# Redesigning an antibody Fv against a Salisediminibacterium ferredoxin-domain protein

The target is a (2Fe-2S) ferredoxin domain-containing protein from Salisediminibacterium, and the sequence here may be just one domain of it. The site is mostly helical and rich in lysine.

Target: MSSRNIEQLNHHLLVCQGKNCRKAGAKSLYKALNKELDSRGLKKQVQTTKTKCLEQCKDKCVVIDYPEGTWYRKRSADDTEEMIDAILEKHPPEDPSLVSHVLNDDGFKKKKKKR

Starting Fv: VH: QVQLKQSGAELVRPGASVKLSCKASGYTFTDADMNWLKKRPGQGLEWIARIQTDDDQVYYNENFKDKATLTAEKSSSNVYMQLSSLTSEDSAVYFCARVYFDEDSDDPDPLDVWGTGTTVTVSS VL: DIVMTQSQKFMSTSGGDRVSITCKTSQNKVNDIAWFQQKPGQSPKLLIYSNSKRYTGVSDRFTGSGSGTEFIFTISYAQSEDLADYFCHQNDYRPQTFGAGTKLELK

Predicted complex (target, then binder):
Amino acid sequence: MSSRNIEQLNHHLLVCQGKNCRKAGAKSLYKALNKELDSRGLKKQVQTTKTKCLEQCKDKCVVIDYPEGTWYRKRSADDTEEMIDAILEKHPPEDPSLVSHVLNDDGFKKKKKKR
Amino acid sequence: QVQLKQSGAELVRPGASVKLSCKASGYTFTDADMNWLKKRPGQGLEWIARIQTDDDQVYYNENFKDKATLTAEKSSSNVYMQLSSLTSEDSAVYFCARVYFDEDSDDPDPLDVWGTGTTVTVSS
Amino acid sequence: DIVMTQSQKFMSTSGGDRVSITCKTSQNKVNDIAWFQQKPGQSPKLLIYSNSKRYTGVSDRFTGSGSGTEFIFTISYAQSEDLADYFCHQNDYRPQTFGAGTKLELK
């Protein structure tokens, strides 16, 4: 009975559910993301989609935020509130332990450590 | 038939190390991860660590990071836990328990099969 | 850490009655609870997972329910073979944690 109104979407999150990500807690992460979005009244503005393996096993669990093109890494259910805050601010965190890649005018670029 | 058979009881001296084993049978060893848990009388179970049997990645409870070391031997379908620098607080029953990951289900993957338990007694 | 609290350490049954055991979580973030049975000298046995799903071969006398921070394990009519320790478990948040258990006694 319900269809998503795509024109209301601000973000589309791809949440890896490949075997390695599930071993690292990806099922719980997906549920925690949706629970937090629901509690904030954001289910119409932020869509979550489960994916098969994204072939980034070193970064498990991976969440990608589009259209921004931010690749969050090593995410777990514990990181949900902090990650949603970063997504809504539309500024990827500076810390490469939290983000592996960002999208800019030149394409997807690695997030580099700062000293 | 899925079974986890654990090594026998250990009586050890303080300061020593002990290596416990858990042998899996009845399933493809690398399709499930292995957890180790500690049970002391009057206390709830404590999760020690989980080893991924396909690539040997280990996730430790911070409270056991300096106490326990997990390894796996695929050829024999064994998982091992070494406990170091033993004290009387390490006297407990230790269980291995598997978690089998169902790719096609959204349900959580439970600790569905448990080992027989190994009692470790650290003499005073 | 998520603390799993089973406030009743012991429960008594006369046999044939309904027994309910409660598990409270320290935060309203835990989505999925498992329930285990353990008899003296034996390994734990999985009864319920995902709050209400029975593991294969588990009697329909055992049910699970609840949400939020309160989860309930129920034996619809207790029998002598049900005398055991029962404990809850979460693995949504690391480290995975267990309740201290509720011992069901016949009296």

Binder residues carry H: for the heavy chain or L: for the light chain, while target residues have no prefix. Numbering runs sequentially along each chain, without an antibody numbering scheme. All structures and verdicts here come from computation, and no affinity has been measured.

At the start, the heavy chain meets Arg22, Lys23, Lys27, Lys50 and Lys60, largely through acidic residues. The light chain reaches Ser28, Lys31, Lys35, Ala77 and Asp78. Each candidate is compared with the parent sequence, meaning the best design so far.

## Candidate 1: H:Asp102Asn

H:Asp102Asn is predicted to be neutral, so the parent sequence stays. The CDR-H3 aspartate only grazes Arg22 and Lys27, while the asparagine version has a backbone hydrogen bond to Lys27. With no salt bridge to lose, this charge seems dispensable.

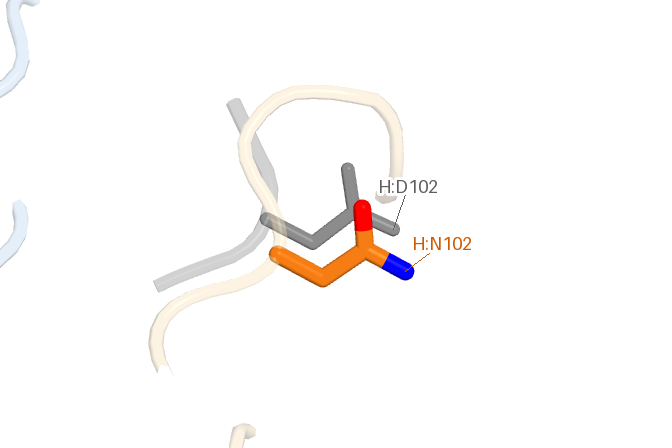
H:Asp102Asn, with the old side chain gray and the new one orange; target residues, blue in these close-ups, are too distant to appear here. These views use one predicted model apiece and draw its polar contacts as dashes; the text follows the consensus of the predictions, so the two can differ.

## Candidate 2: H:Arg50Trp and H:Asp109Trp

Together, H:Arg50Trp and H:Asp109Trp are predicted to be deleterious and are dropped. In the parent sequence, H:Arg50 in CDR-H2 hydrogen-bonds to the Lys23 backbone, and H:Asp109 in CDR-H3 forms a salt bridge with Lys27. The candidate cannot be placed reliably on the target. Lost charge pairing or added bulk could be responsible.

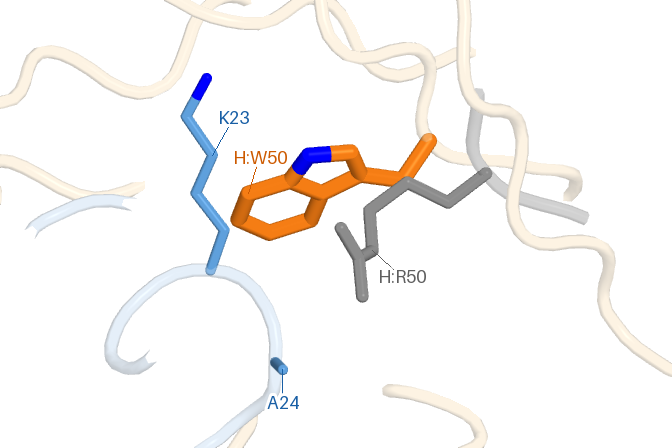
H:Arg50Trp beside target Lys23 and Ala24.

## Candidate 3: L:Asp92Tyr

L:Asp92Tyr is also predicted to be deleterious and is not kept. The CDR-L3 aspartate hydrogen-bonds to Ser28, whereas tyrosine yields no trustworthy binding geometry. Its ring may be too large for this spot.

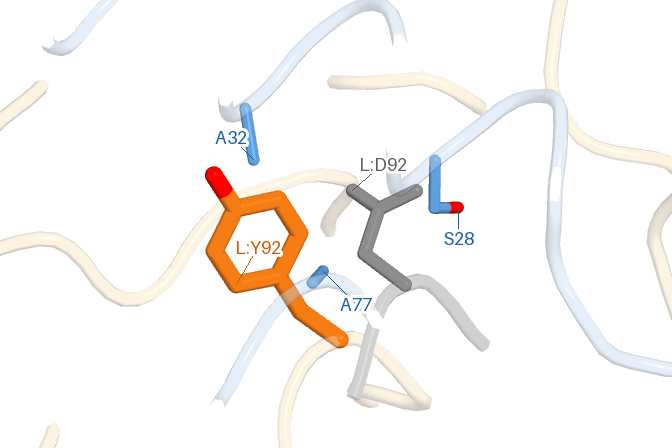
L:Asp92Tyr with target Ser28, Ala32 and Ala77.

## Candidate 4: H:Phe101Asn and L:Asp92Arg

Combining H:Phe101Asn with L:Asp92Arg is predicted to be deleterious, leaving the parent sequence unchanged. The replacements remove a CDR-H3 ring that rests on Lys23 and the aspartate that bonds to Ser28, and the modelled complex becomes uncertain. Asparagine offers little nonpolar surface, and arginine brings positive charge to a basic site, so either could hurt.

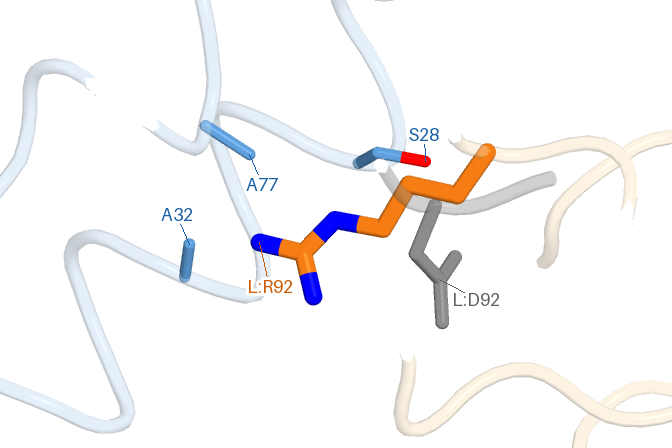
L:Asp92Arg near target Ser28, Ala32 and Ala77.

## Candidate 5: H:Arg50Tyr and H:Asp107Glu

The pair H:Arg50Tyr and H:Asp107Glu is predicted to be neutral and is not adopted. Tyrosine preserves the hydrogen bond to the Lys23 backbone, and H:Gln52 now bonds to that backbone too. In CDR-H3, glutamate keeps the main-chain hydrogen bond to Lys27. The same contacts survive with different side chains, which plausibly explains the tie.

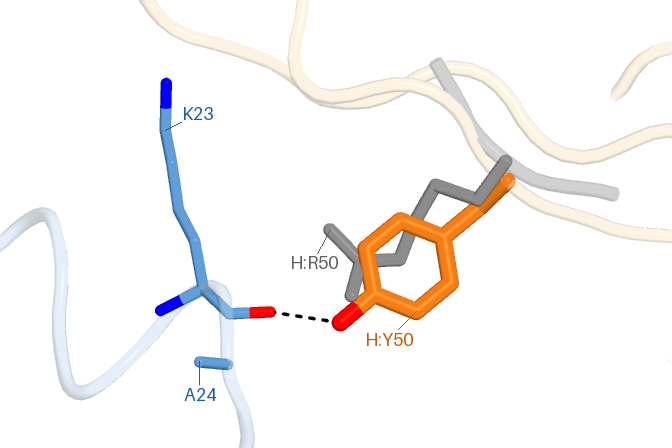
H:Arg50Tyr next to target Lys23 and Ala24.

## Candidate 6: H:Asp106Glu and H:Asp109Gly

H:Asp106Glu with H:Asp109Gly is predicted to be strongly deleterious and is discarded. These CDR-H3 aspartates form salt bridges with Lys50 and Lys27, respectively, and the candidate has no dependable pose. Glutamate keeps the charge but lengthens its reach, while glycine removes the charge and may loosen the loop. Their effects cannot be separated.

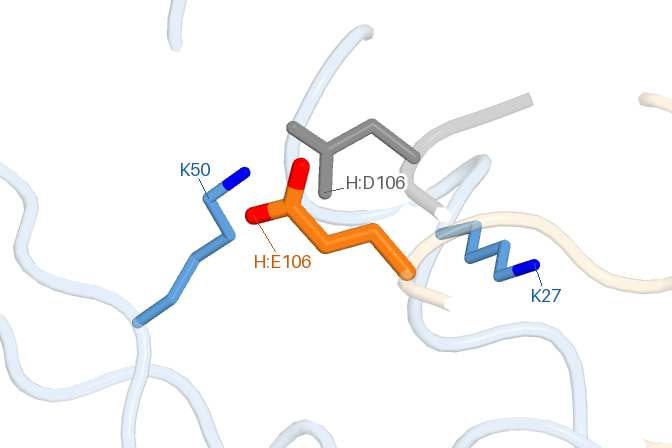
H:Asp106Glu laid onto the earlier design's pose, with target Lys27 and Lys50.

## Candidate 7: L:Val30Ile

L:Val30Ile is predicted to be deleterious, and valine stays. This CDR-L1 residue only brushes Lys35, yet adding a methylene leaves the placement of the Fv in doubt. The contacts do not explain why.

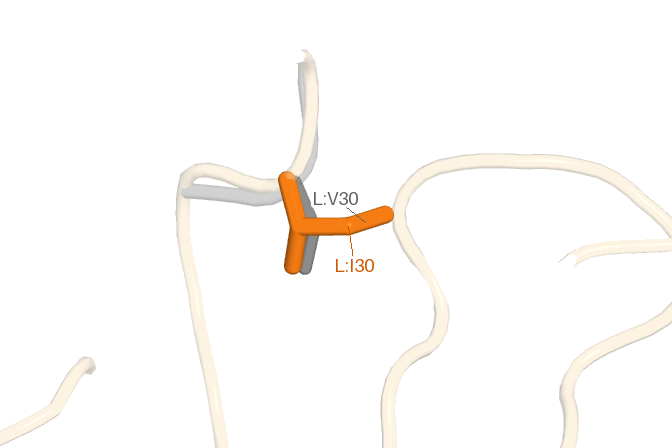
L:Val30Ile, with no target residue near enough to draw.

## Candidate 8: L:Asp92Ile

L:Asp92Ile is predicted to be strongly beneficial and gives a new parent sequence. Isoleucine trades the hydrogen bond to Ser28 for packing against the same residue. H:Pro108 now lies against Lys27 and Lys31, and L:Asn31 gains a backbone hydrogen bond to Lys31. The H:Asp33 salt bridge to Lys23 and a hydrogen bond from L:Asn28 to Lys35 are lost.

Ser28, Ala32 and Ala77 make a small, uncharged patch. A medium-sized aliphatic group probably covers it without the cost of burying a carboxylate or the bulk of tyrosine or arginine.

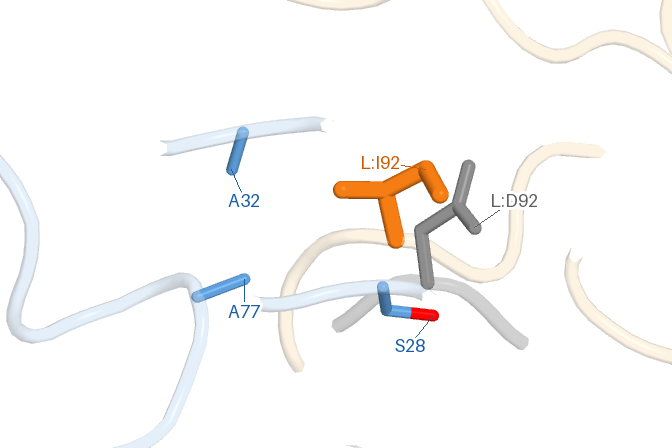
L:Asp92Ile among target Ser28, Ala32 and Ala77.

## Candidate 9: L:Ile92Val

Shortening that side chain with L:Ile92Val is predicted to be deleterious, so isoleucine remains. Valine makes only glancing contact with Ser28 and Ala77. Packing is also lost between H:Pro108 and Lys27, L:Asp32 and Lys31, and L:Tyr93 and Ala32, though H:Gln52 gains it on Ala24 and H:Phe101 on Lys19 and Arg22. Nonpolar character alone seems insufficient without isoleucine's reach.

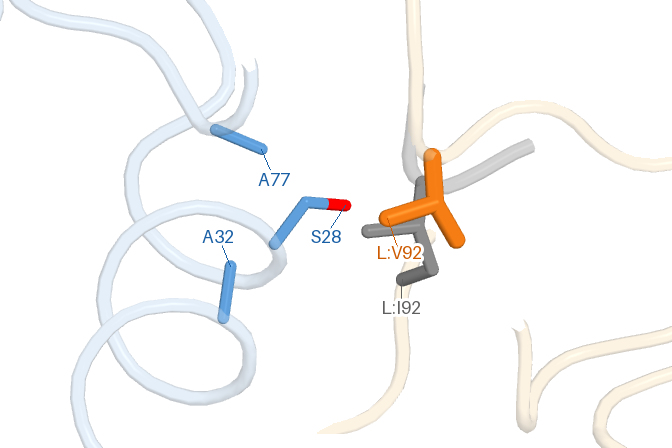
L:Ile92Val with target Ser28, Ala32 and Ala77.

## Candidate 10: H:Thr30Ser and H:Asp109Trp

Paired, H:Thr30Ser and H:Asp109Trp are predicted to be strongly deleterious and are set aside. No credible complex emerges. H:Thr30 in CDR-H1 bonds to Lys23 through its backbone, which serine could also do in principle. Losing the H:Asp109 salt bridge to Lys27 is therefore the likelier cause, although this replacement is not tested alone.

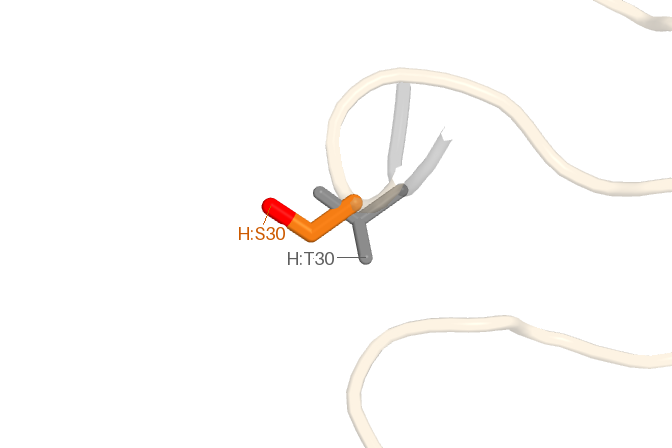
H:Thr30Ser, with no target residue within drawing distance.

## Candidate 11: H:Asp106Asn and L:Arg94Glu

H:Asp106Asn plus L:Arg94Glu is predicted to be strongly deleterious, and the parent sequence stands. H:Asp106 pairs with Lys50, and L:Arg94 in CDR-L3 has a backbone hydrogen bond to Asp78. The candidate's pose is unreliable. Asparagine cannot form the salt bridge, and glutamate may be repelled by Asp78, so both are suspects.

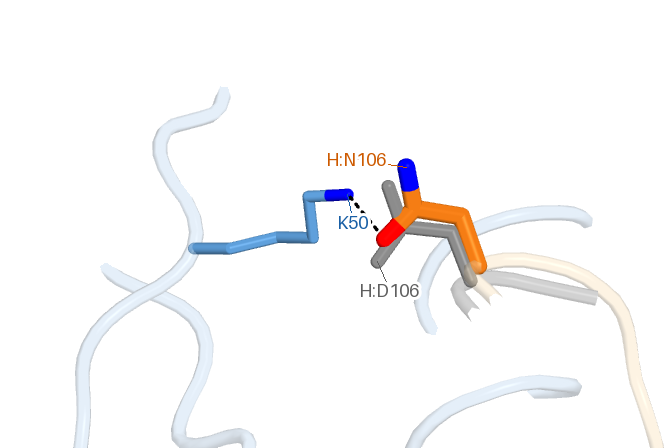
H:Asp106Asn beside target Lys50.

## Candidate 12: H:Gln52Leu and H:Phe101Leu

The combination of H:Gln52Leu and H:Phe101Leu is predicted to be beneficial, and both are carried forward. In CDR-H2, glutamine is by now only loosely touching Lys23, Ala24 and Lys60, whereas leucine packs against Ala24. At H:101, packing shifts from Lys23 to Lys19 and Arg22. H:Arg50 also gains a hydrogen bond to the Ala24 backbone, and H:Glu103 a salt bridge with Arg22.

Leucine likely suits both the alanine methyl and the hydrocarbon stems of lysine and arginine, but the gain belongs to the pair.

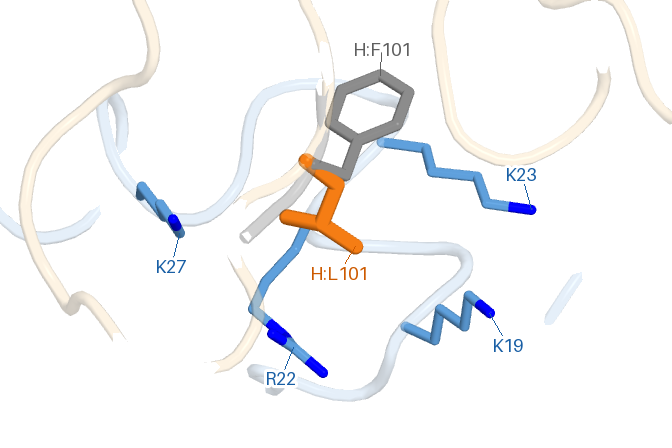
H:Phe101Leu with target Lys19, Arg22, Lys23 and Lys27.

## Candidate 13: H:Asp55Ser and H:Pro108Gly

H:Asp55Ser together with H:Pro108Gly is predicted to be strongly deleterious and is rejected. The CDR-H2 aspartate forms a salt bridge with Lys60, while serine holds no lasting contact. Proline packs against Lys27 and Lys31, but glycine merely skims Lys31 and probably makes CDR-H3 more flexible. The contacts of H:Arg50 and H:Leu52 with Ala24 disappear, as does the L:Asn31 bond to Lys31. New packing on Lys23 and Lys27 apparently fails to compensate.

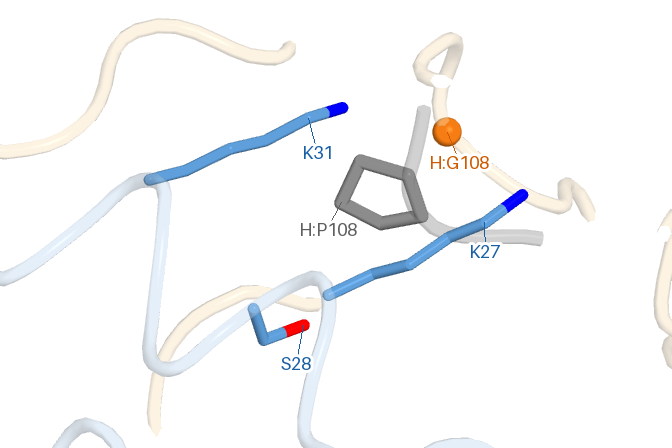
H:Pro108Gly near target Lys27, Ser28 and Lys31.

## Candidate 14: L:Asn31Phe and L:Arg94Ser

L:Asn31Phe and L:Arg94Ser are jointly predicted to be beneficial and enter the parent sequence. In CDR-L1, asparagine offers a backbone hydrogen bond to Lys31, whereas phenylalanine lies across Ser28, Lys31, Ala32 and Lys35. Serine gives up arginine's hydrogen bond to Ser76 and salt bridge with Asp78, but keeps the backbone bond to Asp78.

Both heavy-chain leucines gain packing on Lys23, and H:Asp107 forms a salt bridge with Lys31. Meanwhile, H:Pro108 leaves Lys27 and L:Tyr93 leaves Ala32. The ring's broad coverage of the helix is an appealing explanation, though neither replacement is isolated.

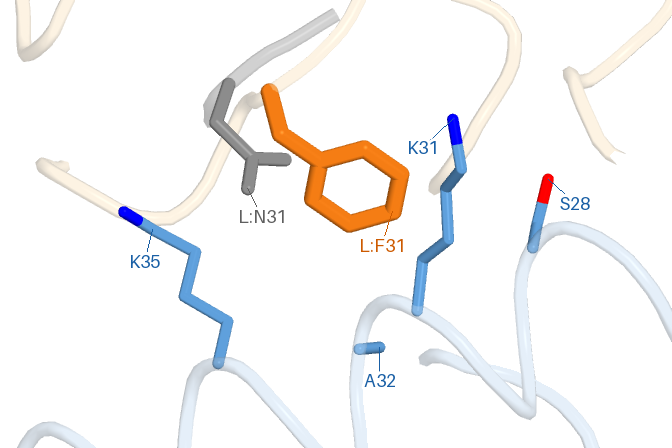
L:Asn31Phe with target Ser28, Lys31, Ala32 and Lys35.

## Candidate 15: H:Leu52His and L:Lys29Asn

Adding H:Leu52His and L:Lys29Asn is predicted to be deleterious, so neither stays. Leucine packs against Lys23, Ala24 and Lys60, but the more polar histidine keeps only Ala24. The CDR-L1 position is peripheral, with lysine grazing Lys35 and Glu81 and asparagine only Lys35. H:Arg50 also loses its bond to Ala24, and L:Ile92 its packing on Ser28. Reduced nonpolar contact may explain the decline.

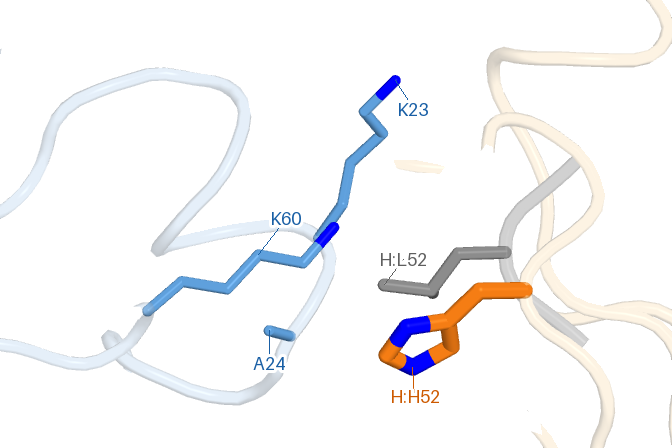
H:Leu52His beside target Lys23, Ala24 and Lys60.

## Candidate 16: H:Arg50Asn and L:Asn28Tyr

H:Arg50Asn with L:Asn28Tyr is predicted to be deleterious and is not retained. Arginine hydrogen-bonds to the backbone of Lys23 and Ala24, while asparagine, presumably too short, makes no stable contact. In CDR-L1, tyrosine turns a faint touch on Lys35 into packing, yet the pair still comes out behind.

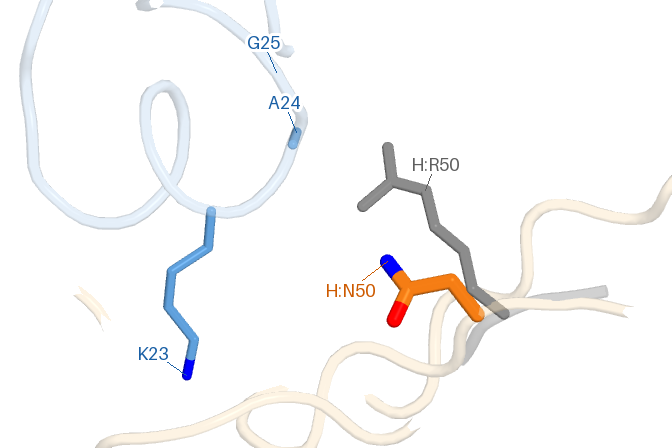
H:Arg50Asn near target Lys23, Ala24 and Gly25.

## What this target wants from a binder

The best design is candidate 14, which carries H:Gln52Leu, H:Phe101Leu, L:Asn31Phe, L:Asp92Ile and L:Arg94Ser. It is predicted to be far better than the start, with a confidently modelled interface.

Final Fv: VH: QVQLKQSGAELVRPGASVKLSCKASGYTFTDADMNWLKKRPGQGLEWIARILTDDDQVYYNENFKDKATLTAEKSSSNVYMQLSSLTSEDSAVYFCARVYLDEDSDDPDPLDVWGTGTTVTVSS VL: DIVMTQSQKFMSTSGGDRVSITCKTSQNKVFDIAWFQQKPGQSPKLLIYSNSKRYTGVSDRFTGSGSGTEFIFTISYAQSEDLADYFCHQNIYSPQTFGAGTKLELK

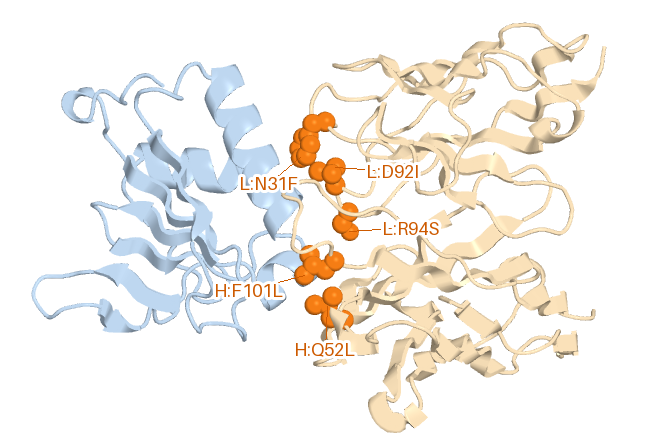
The final complex, with the target pale blue, the binder pale orange and side chains that differ from the start as orange spheres.

The predictions favor nonpolar packing surrounded by acidic partners for the target's basic residues. The clearest preference is isoleucine at L:92, against Ser28. Replacements made in pairs also support phenylalanine at L:31 across the Ser28 to Lys35 stretch, leucine at H:52 over Ala24, and leucine at H:101 against Lys19, Arg22 and Lys23. H:Pro108 and L:Tyr93 supply further packing.

Among the charges, the predictions favor keeping H:Asp55 for Lys60, H:Asp106 for Lys50 and H:Asp109 for Lys27. Every candidate altering one of them fares worse, though always with a second replacement present. H:Asp31, H:Asp54, H:Glu103, H:Asp107 and L:Asp32 add salt bridges to Lys19, Arg22, Lys23 and Lys31. H:50 appears to need a long hydrogen-bonding side chain that reaches the Lys23 backbone, such as arginine or tyrosine. L:94 can be small, since its remaining contact uses the backbone.

The predictions argue against tyrosine, valine or a charge at L:92, and against isoleucine at L:30. More tentatively, they disfavor polar residues at H:52 and H:101, glycine at H:108 or H:109, and an acid at L:94 facing Asp78.